# Mutating an antibody Fv against an ATP-binding cassette protein

The target was an ATP-binding cassette domain-containing protein from Bacillales, possibly a single domain of it.

Target sequence: HKTIEDNVAFGLKMQKVGKKKRLNAARSMLDHVGLSGFGRRFPEELSGGQQQRVALARALVANPRVLLMDEPFSALDKKKKKQR

Starting Fv: VH: EVQLQESGPSLVKPSQTLSLTCSVTGDSVTLDAWSWIRKFPGNKLEYMGYIDVEGKTDYHPSLKSRISITRDTSKNQYYLQLNSVTTEDTATYYCASNSGSVWGAGTTVTVSS VL: DIVLTQSPATLSVTPGDSVSLSCRASQSIDGYLHWYQQKSHESPRLLIKYADTLVSGIPSRFSGSGSGTDFTLSINSVETEDFGMYFCQQTNSLPYTFGGGTKLEIK

Folding the sequences together gives this model.
Amino acid sequence: HKTIEDNVAFGLKMQKVGKKKRLNAARSMLDHVGLSGFGRRFPEELSGGQQQRVALARALVANPRVLLMDEPFSALDKKKKKQR
Amino acid sequence: EVQLQESGPSLVKPSQTLSLTCSVTGDSVTLDAWSWIRKFPGNKLEYMGYIDVEGKTDYHPSLKSRISITRDTSKNQYYLQLNSVTTEDTATYYCASNSGSVWGAGTTVTVSS
Amino acid sequence: DIVLTQSPATLSVTPGDSVSLSCRASQSIDGYLHWYQQKSHESPRLLIKYADTLVSGIPSRFSGSGSGTDFTLSINSVETEDFGMYFCQQTNSLPYTFGGGTKLEIK
């Protein structure tokens, strides 16, 4: 049973990133994808749409350029929406 | 960039409903979680609740029976409704992104006869 | 509810001094502790998130430390624009709560 933030941080754990740093990166990425406050929840507590956002956060968290972002992930979502 | 602006009445009578609007620019209201926070006289801050990216809400337990947070995606706004107000609801009300990265300027609401 | 106790309630300093503000949680909040500054007639401004992560655009003289129940905001060489209220907030569990604040004022 892993929390959402542990799941998002998994790739960084495999890269040997220390626990405090990888969890903070995961928490920040969850904020960026609009899931502020969800880091301590478990996957079974989330809707399908929320789980999709978790998967996105997990895929992006290992990108060093994204880890330095301080704004909500809405900037990337805006770019995707513009493509519509 | 992202900007938030509260609007609504500055004076509400006891027992009435307080209704506030937060206008969001520079971001879509559907792309983040958005919260309401209030600051009482005496500098006490209270987190009231949020609306998430799917439109689901979570509220402070003490407010749960009389609070409603909703949104209108076509107007890019989200709202606070607080029913049955008393003078104890007098505060400055802020809208904010739920991460706390962006805040509105705040609007002071006085509940008085 | 998780109670956050900030101390001291008021801290009087001269510009150039270095200071530390304390926030203590009534139970473990892991690293889910955030620091805000609020000046007169302004909205809160996020300074530090997740105990020690400096928010983009915040001067590097601000730093945060701690985990579990004991947290510290440090300001190295206070500047005149730093005077105002400082609040900690926990987001470990609902309801999210704020501390009572520390007023940083000019001596």

The site combined helical residues, including E5, K20, N24, R27, D31, Q50 and R53, with a loop running from G34 to R40 and another carrying S47. All structures and binding effects described here were computed, and none was measured.

Numbering is sequential along each chain. Binder residues are marked VH or VL, and unmarked residues belong to the target. Each candidate was built from, and compared with, the template, meaning the best design up to that point.

## VH N98Y + VH S101D + VL D52F

VH N98 hydrogen-bonded to the backbone of S36, while VH S101 had no lasting contact. VL D52 formed a salt bridge with K20 and a hydrogen bond with N24.

The candidate scored far below the template and had no reliable pose. Replacing two polar contacts with bulky rings may have been costly, though no mutation could be singled out.

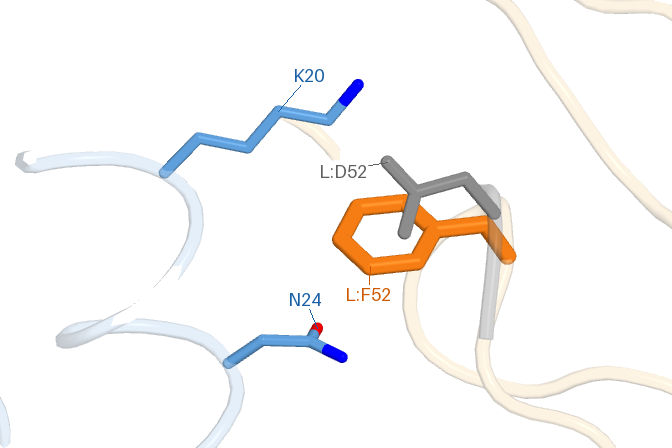
VL D52F beside K20 and N24, with old side chains gray, new ones orange and target residues blue in all close-ups. Throughout, dashed lines are the polar contacts of just the one model drawn; the text follows the consensus of the predictions, so the two can differ.

## VL G31Y + VL N92E

VL G31 only grazed R27, and VL N92 hydrogen-bonded to R40.

This pair underperformed badly in silico, leaving the binding mode uncertain. Glutamate might seem a natural partner for R40, but a tyrosine in place of glycine could have crowded the interface or strained CDR-L1.

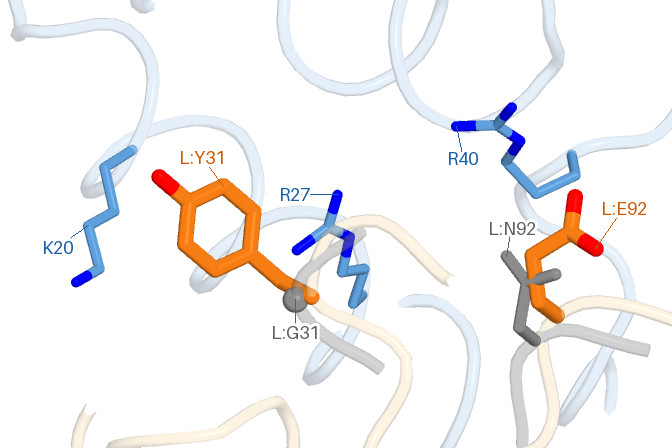
VL G31Y + VL N92E with K20, R27 and R40.

## VH Y50R + VH E54K

VH Y50 hydrogen-bonded to R41. VH E54 bonded to S47 and the backbone of Q50, and lay against G49 and Q50.

The result fell far below the template, with no dependable pose. Lysine cannot accept hydrogen bonds as a carboxylate does, and an arginine near R41 risked repulsion.

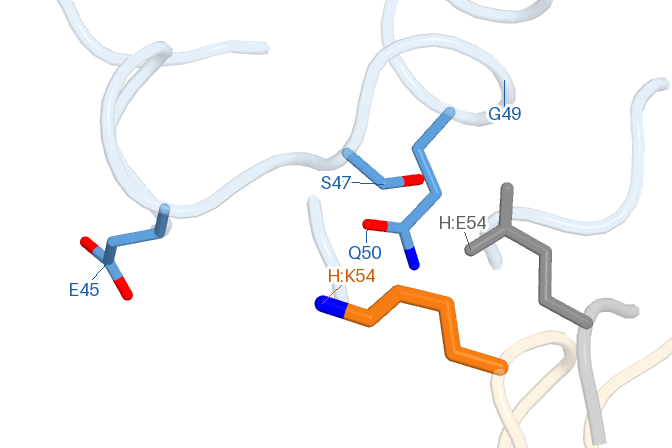
VH E54K with E45, S47, G49 and Q50.

## VL D30N + VL N92Y

VL D30 made salt bridges with R27 and R40 but also sat near the like-charged E5. VL N92 offered R40 a hydrogen bond.

The candidate outperformed the template in silico and replaced it. VL N30 bonded to R27 through its own backbone, while VL Y92 lay against R40 and bonded to it through both backbone and side chain. Relief of the repulsion with E5, together with a ring against the arginine, plausibly outweighed the lost salt bridges.

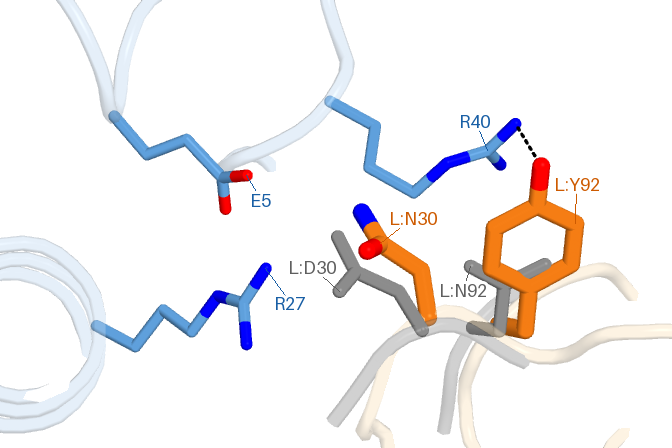
VL D30N + VL N92Y with E5, R27 and R40.

## VH E54D + VL D52W

VH E54 reached S47 and the backbone of Q50, and VL D52 still paired with K20 and N24.

Together these mutations scored above the template, and both were carried forward. The shorter VH D54 hydrogen-bonded to S47 and Q50, and VL W52 spread across K20, K21 and N24. The backbone of VH L31 also gained a bond to R53. Tryptophan's broad face can cover the hydrocarbon stems of lysines, which may have repaid the lost salt bridge, although neither mutation was tested alone.

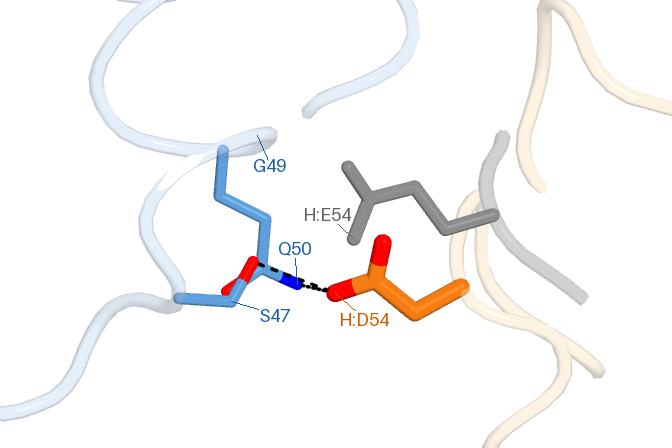
VH E54D with S47, G49 and Q50.

## VH L31V + VL Y32R

VH L31 held R53 through its backbone. VL Y32 hydrogen-bonded to E5 and rested against R27 and R40.

The candidate underperformed severely in silico and could not be placed with confidence. Valine could in principle keep a backbone bond, so the likelier cause was losing the tyrosine and putting a positive charge between two arginines.

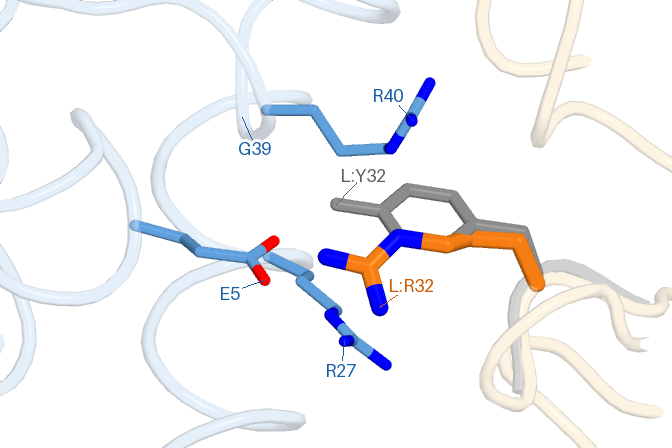
VL Y32R, overlaid on the template's pose, with E5, R27, G39 and R40.

## VH L31F + VL Y92N

VH L31 supplied the backbone bond to R53, and VL Y92 both covered and hydrogen-bonded to R40.

This candidate scored level with the template, which was retained. VH F31 kept the bond and added packing against K81 and K82, whereas VL N92 hardly reached R40. VL N30 now touched R40, and VL Y50 packed against N24. Gains and losses may have cancelled.

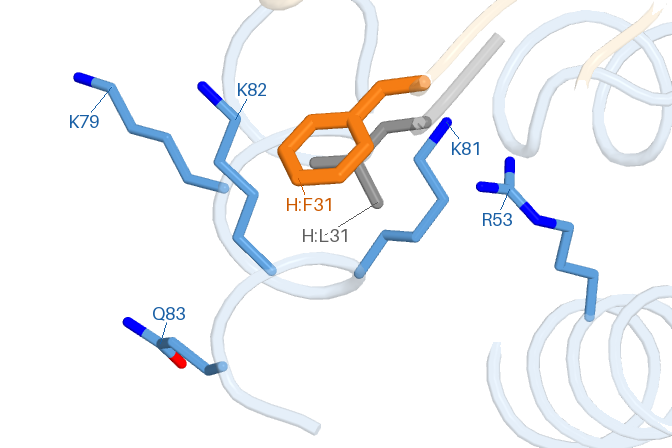
VH L31F with R53, K79, K81, K82 and Q83.

## VL Y50L + VL W52L

VL Y50 lay against R27 and D31, hydrogen-bonded to D31, and bonded to N24 through its backbone. VL W52 covered K20, K21 and N24.

The double leucine scored far below the template, and no trustworthy pose emerged. Leucine offers neither a flat ring nor a hydroxyl, so hydrophobicity alone was apparently insufficient on this polar helix.

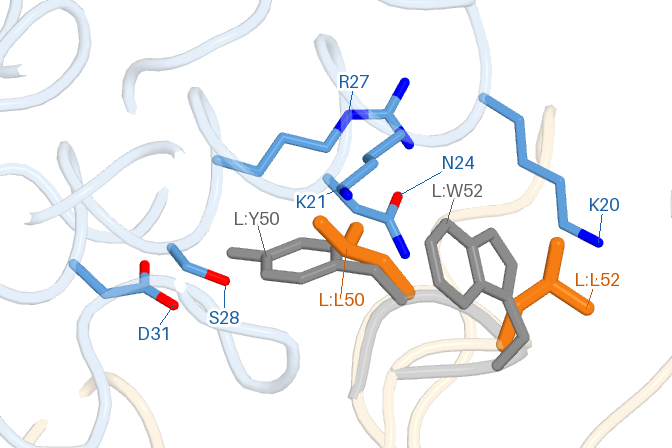
VL Y50L + VL W52L, overlaid on the template's pose, with K20, K21, N24, R27, S28 and D31.

## VL N30I + VL K49R + VL L54D

VL N30 made a backbone bond to R27. The framework residue VL K49 brushed N24 and S28, and VL L54 brushed E71.

In silico, the trio underperformed by a wide margin. VL R49 gained a salt bridge with D31 and VH D52 a bond to Q50, but VL I30 lost the bond to R27 and VL D54 found no steady partner. The branched isoleucine may have disturbed CDR-L1, and the new salt bridge did not rescue the combination.

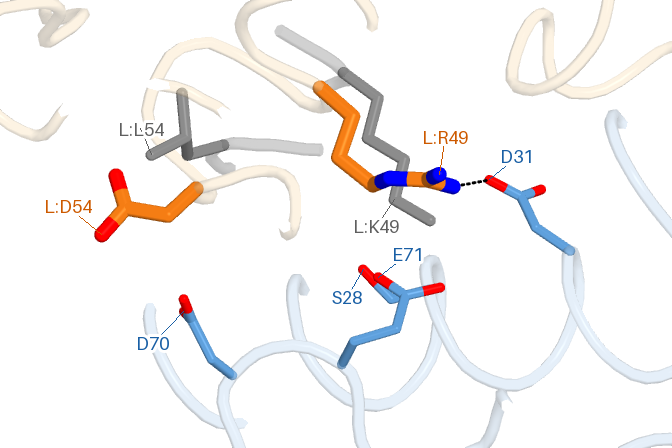
VL K49R + VL L54D with S28, D31, D70 and E71.

## VH D32E + VL Y32P + VL T53S

VH D32 lightly touched D31 and G34. VL Y32 spanned E5, R27 and R40, and VL T53 hydrogen-bonded to N24.

The candidate landed far below the template, without a credible pose. Two mutations were conservative, so suspicion fell on proline, which removes the ring and hydroxyl and constrains the backbone.

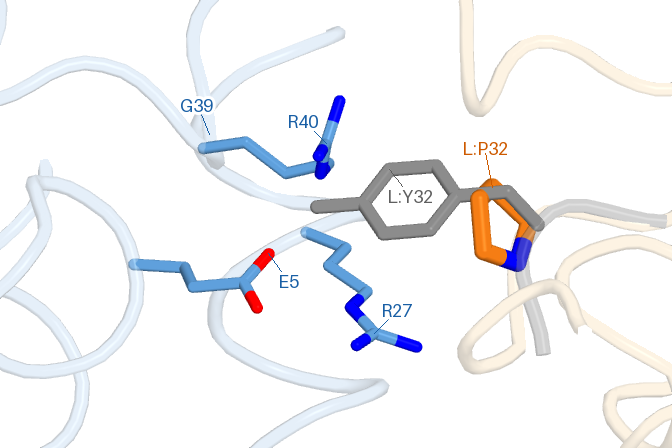
VL Y32P, overlaid on the template's pose, with E5, R27, G39 and R40.

## VH L31S + VH A33G + VH Y50G

VH L31 bonded to R53 through its backbone, VH A33 grazed G34, and VH Y50 hydrogen-bonded to R41.

These smaller residues outperformed the template in silico, and all three were kept. VH S31 preserved the bond to R53 and VH G33 still grazed G34. VH G50 had no steady contact, and VH N98 lost its bond to S36. The contacts did not explain the gain, though less bulk may have let the VH loops settle more easily.

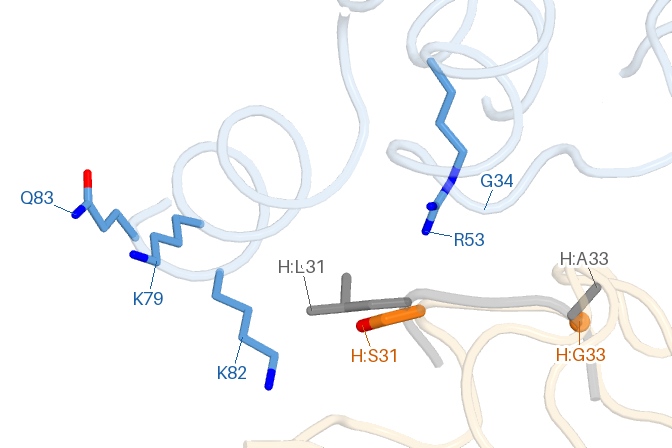
VH L31S + VH A33G with G34, R53, K79, K82 and Q83.

## VL K49R + VL Y50N

VL K49 skimmed N24, S28 and D31, while VL Y50 engaged N24, R27 and D31.

The pair scored far below the template and gave no reliable pose. Asparagine is polar but probably too short to replace the tyrosine's packing and reach. VL K49R had also appeared in an earlier large drop, so it could have contributed.

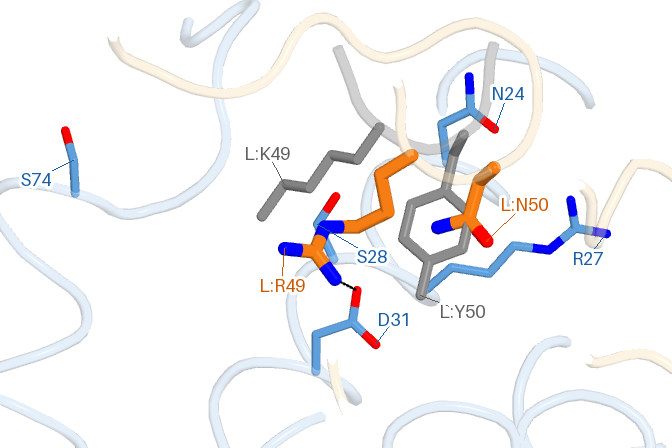
VL K49R + VL Y50N with N24, R27, S28, D31 and S74.

## VL Y32N + VL L54Y

VL Y32 bonded to E5 and leaned on R27 and R40. VL L54 had no persistent contact.

The candidate underperformed heavily in silico, its pose unresolved. As with arginine and proline at VL 32, losing the ring was a likely cause.

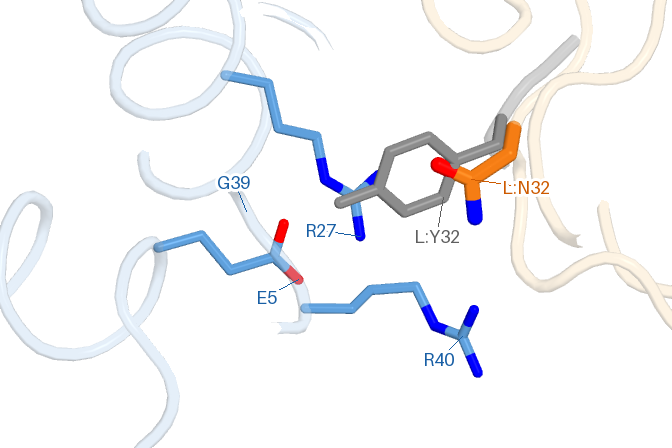
VL Y32N, overlaid on the template's pose, with E5, R27, G39 and R40.

## VH S31L + VH V53I

VH S31 made the backbone bond to R53, and VH V53 sat against G34 and R53.

The candidate matched the template in silico and was not adopted. VH L31 kept the bond, and VH I53 extended its packing to L35 and Q50 without a net predicted benefit. Serine, leucine and phenylalanine had all supported the bond at VH 31, suggesting that the backbone mattered most there.

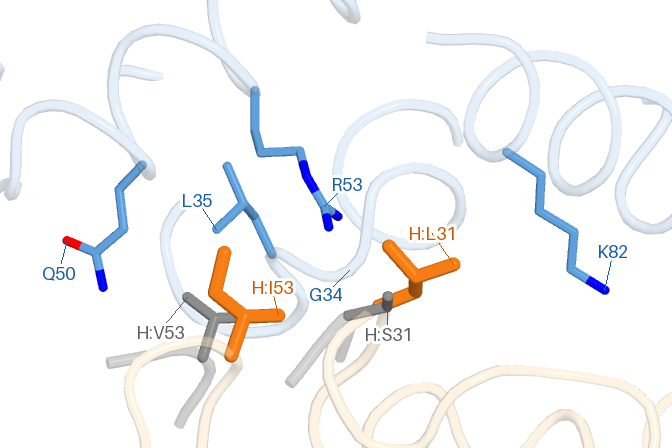
VH S31L + VH V53I with G34, L35, Q50, R53 and K82.

## VH S99M + VL S56T

VH S99 rested against D31, while VL S56 had no steady partner in this template.

The candidate scored far below the template. VH M99 still touched D31, VL T56 made a backbone bond to D70 and packed against E71, and VL K49 gained a salt bridge with E71. These added contacts did not account for the drop, but a long nonpolar side chain may have suited D31 poorly.

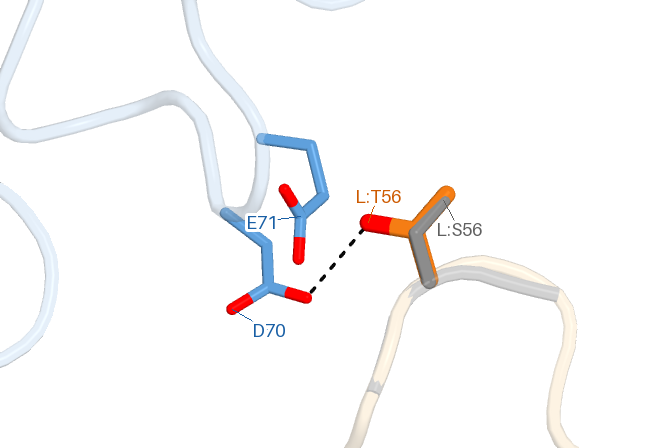
VL S56T with D70 and E71, the earlier binder overlaid on the candidate's pose.

## VH S31H + VL Y50D

VH S31 bonded to R53 through its backbone, and VL Y50 lay along R27 and hydrogen-bonded to D31 and N24.

This pair greatly underperformed in silico, with no convincing pose. Since VH 31 had tolerated varied side chains, the aspartate was the stronger suspect: it removed the ring and brought a negative charge near D31.

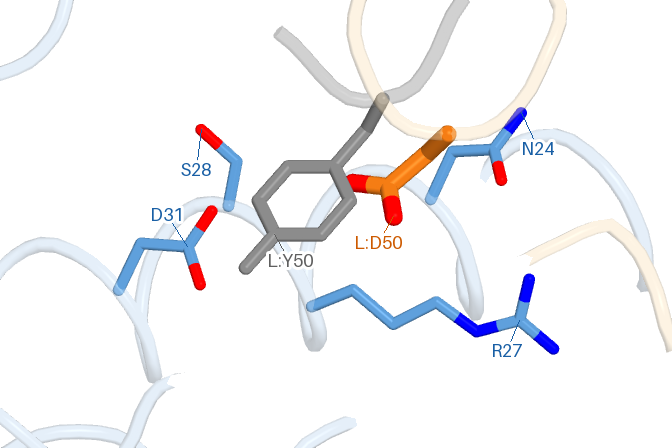
VL Y50D with N24, R27, S28 and D31.

## VH V53I + VL Y32R

VH V53 packed against G34 and R53, and VL Y32 contacted E5, R27 and R40.

The result was far below the template, and the pose was uncertain. VH V53I had been tolerated in another pairing, which pointed again to the replacement of VL Y32.

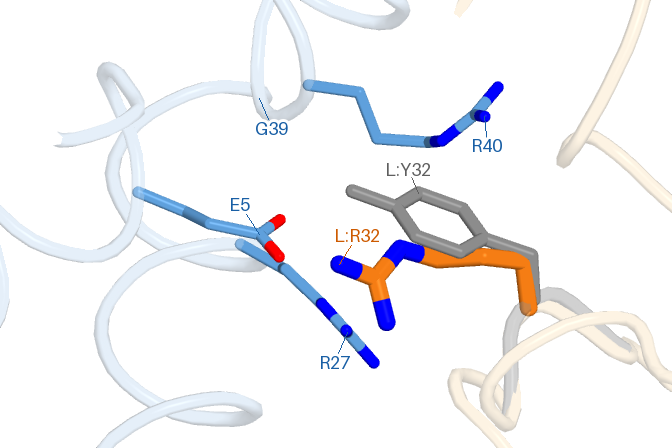
VL Y32R, overlaid on the template's pose, with E5, R27, G39 and R40.

## VH S99Q + VL S93D

VH S99 lay against D31, and VL S93 only just reached R40.

The candidate scored below the template. VH Q99 stayed against D31, and VL D93 formed a salt bridge with R40. Glutamine, like methionine, may have been too long for VH 99, although the aspartate could also have carried a cost.

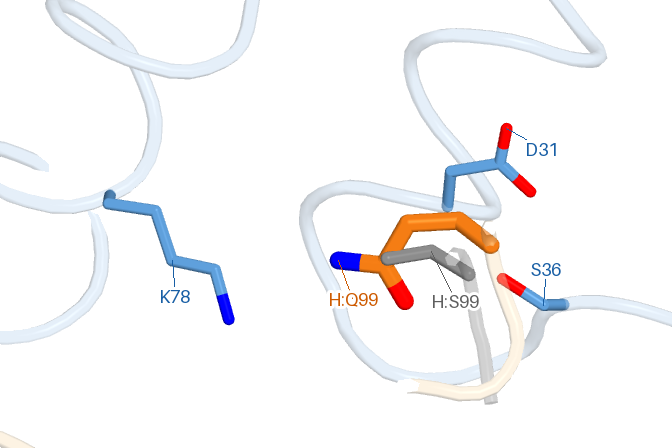
VH S99Q with D31, S36 and K78.

## The resulting design

The best design carried VH L31S + A33G + Y50G + E54D and VL D30N + D52W + N92Y. It scored far above the starting Fv, and its interface was predicted with confidence.

Final Fv: VH: EVQLQESGPSLVKPSQTLSLTCSVTGDSVTSDGWSWIRKFPGNKLEYMGGIDVDGKTDYHPSLKSRISITRDTSKNQYYLQLNSVTTEDTATYYCASNSGSVWGAGTTVTVSS VL: DIVLTQSPATLSVTPGDSVSLSCRASQSINGYLHWYQQKSHESPRLLIKYAWTLVSGIPSRFSGSGSGTDFTLSINSVETEDFGMYFCQQTYSLPYTFGGGTKLEIK

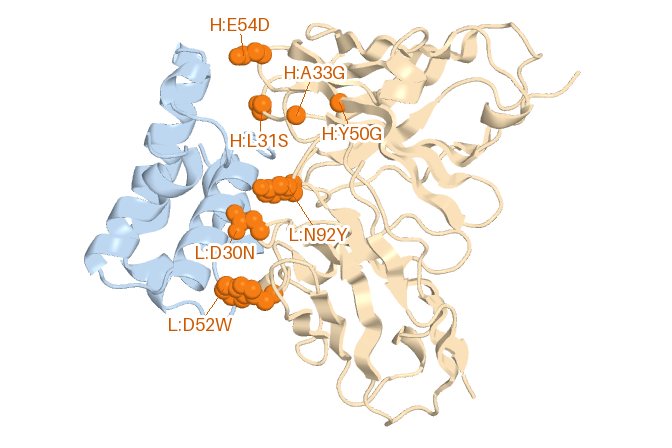
The final complex, with the target pale blue, the binder pale orange and side chains that differ from the start as orange spheres.

## What the predictions favor at this site

The predictions favored aromatic VL side chains laid against the target's long basic residues. Tyrosines at VL 32, spanning E5, R27 and R40, and at VL 50, spanning N24, R27 and D31, appeared most important. Every candidate that replaced either fell sharply, though always alongside other mutations. Tryptophan at VL 52 covered K20, K21 and N24, with VL T53 also bonding to N24. Tyrosine at VL 92 suited R40 but seemed less essential, and a neutral asparagine at VL 30 bonded to R27 without repelling E5.

On VH, the favored residues were compact: aspartate at 54 for S47 and Q50, valine or isoleucine at 53 against G34 and R53, serine at 99 beside D31, and glycines at 33 and 50. VH D52 packed against F38, and the backbones of VH 30 and 31 held R53.

The predictions argued against positive charge at VL 32 or VH 54, negative charge at VL 50 and long side chains at VH 99. Extra salt bridges were a poor guide to predicted binding, since every candidate that gained one scored below its template.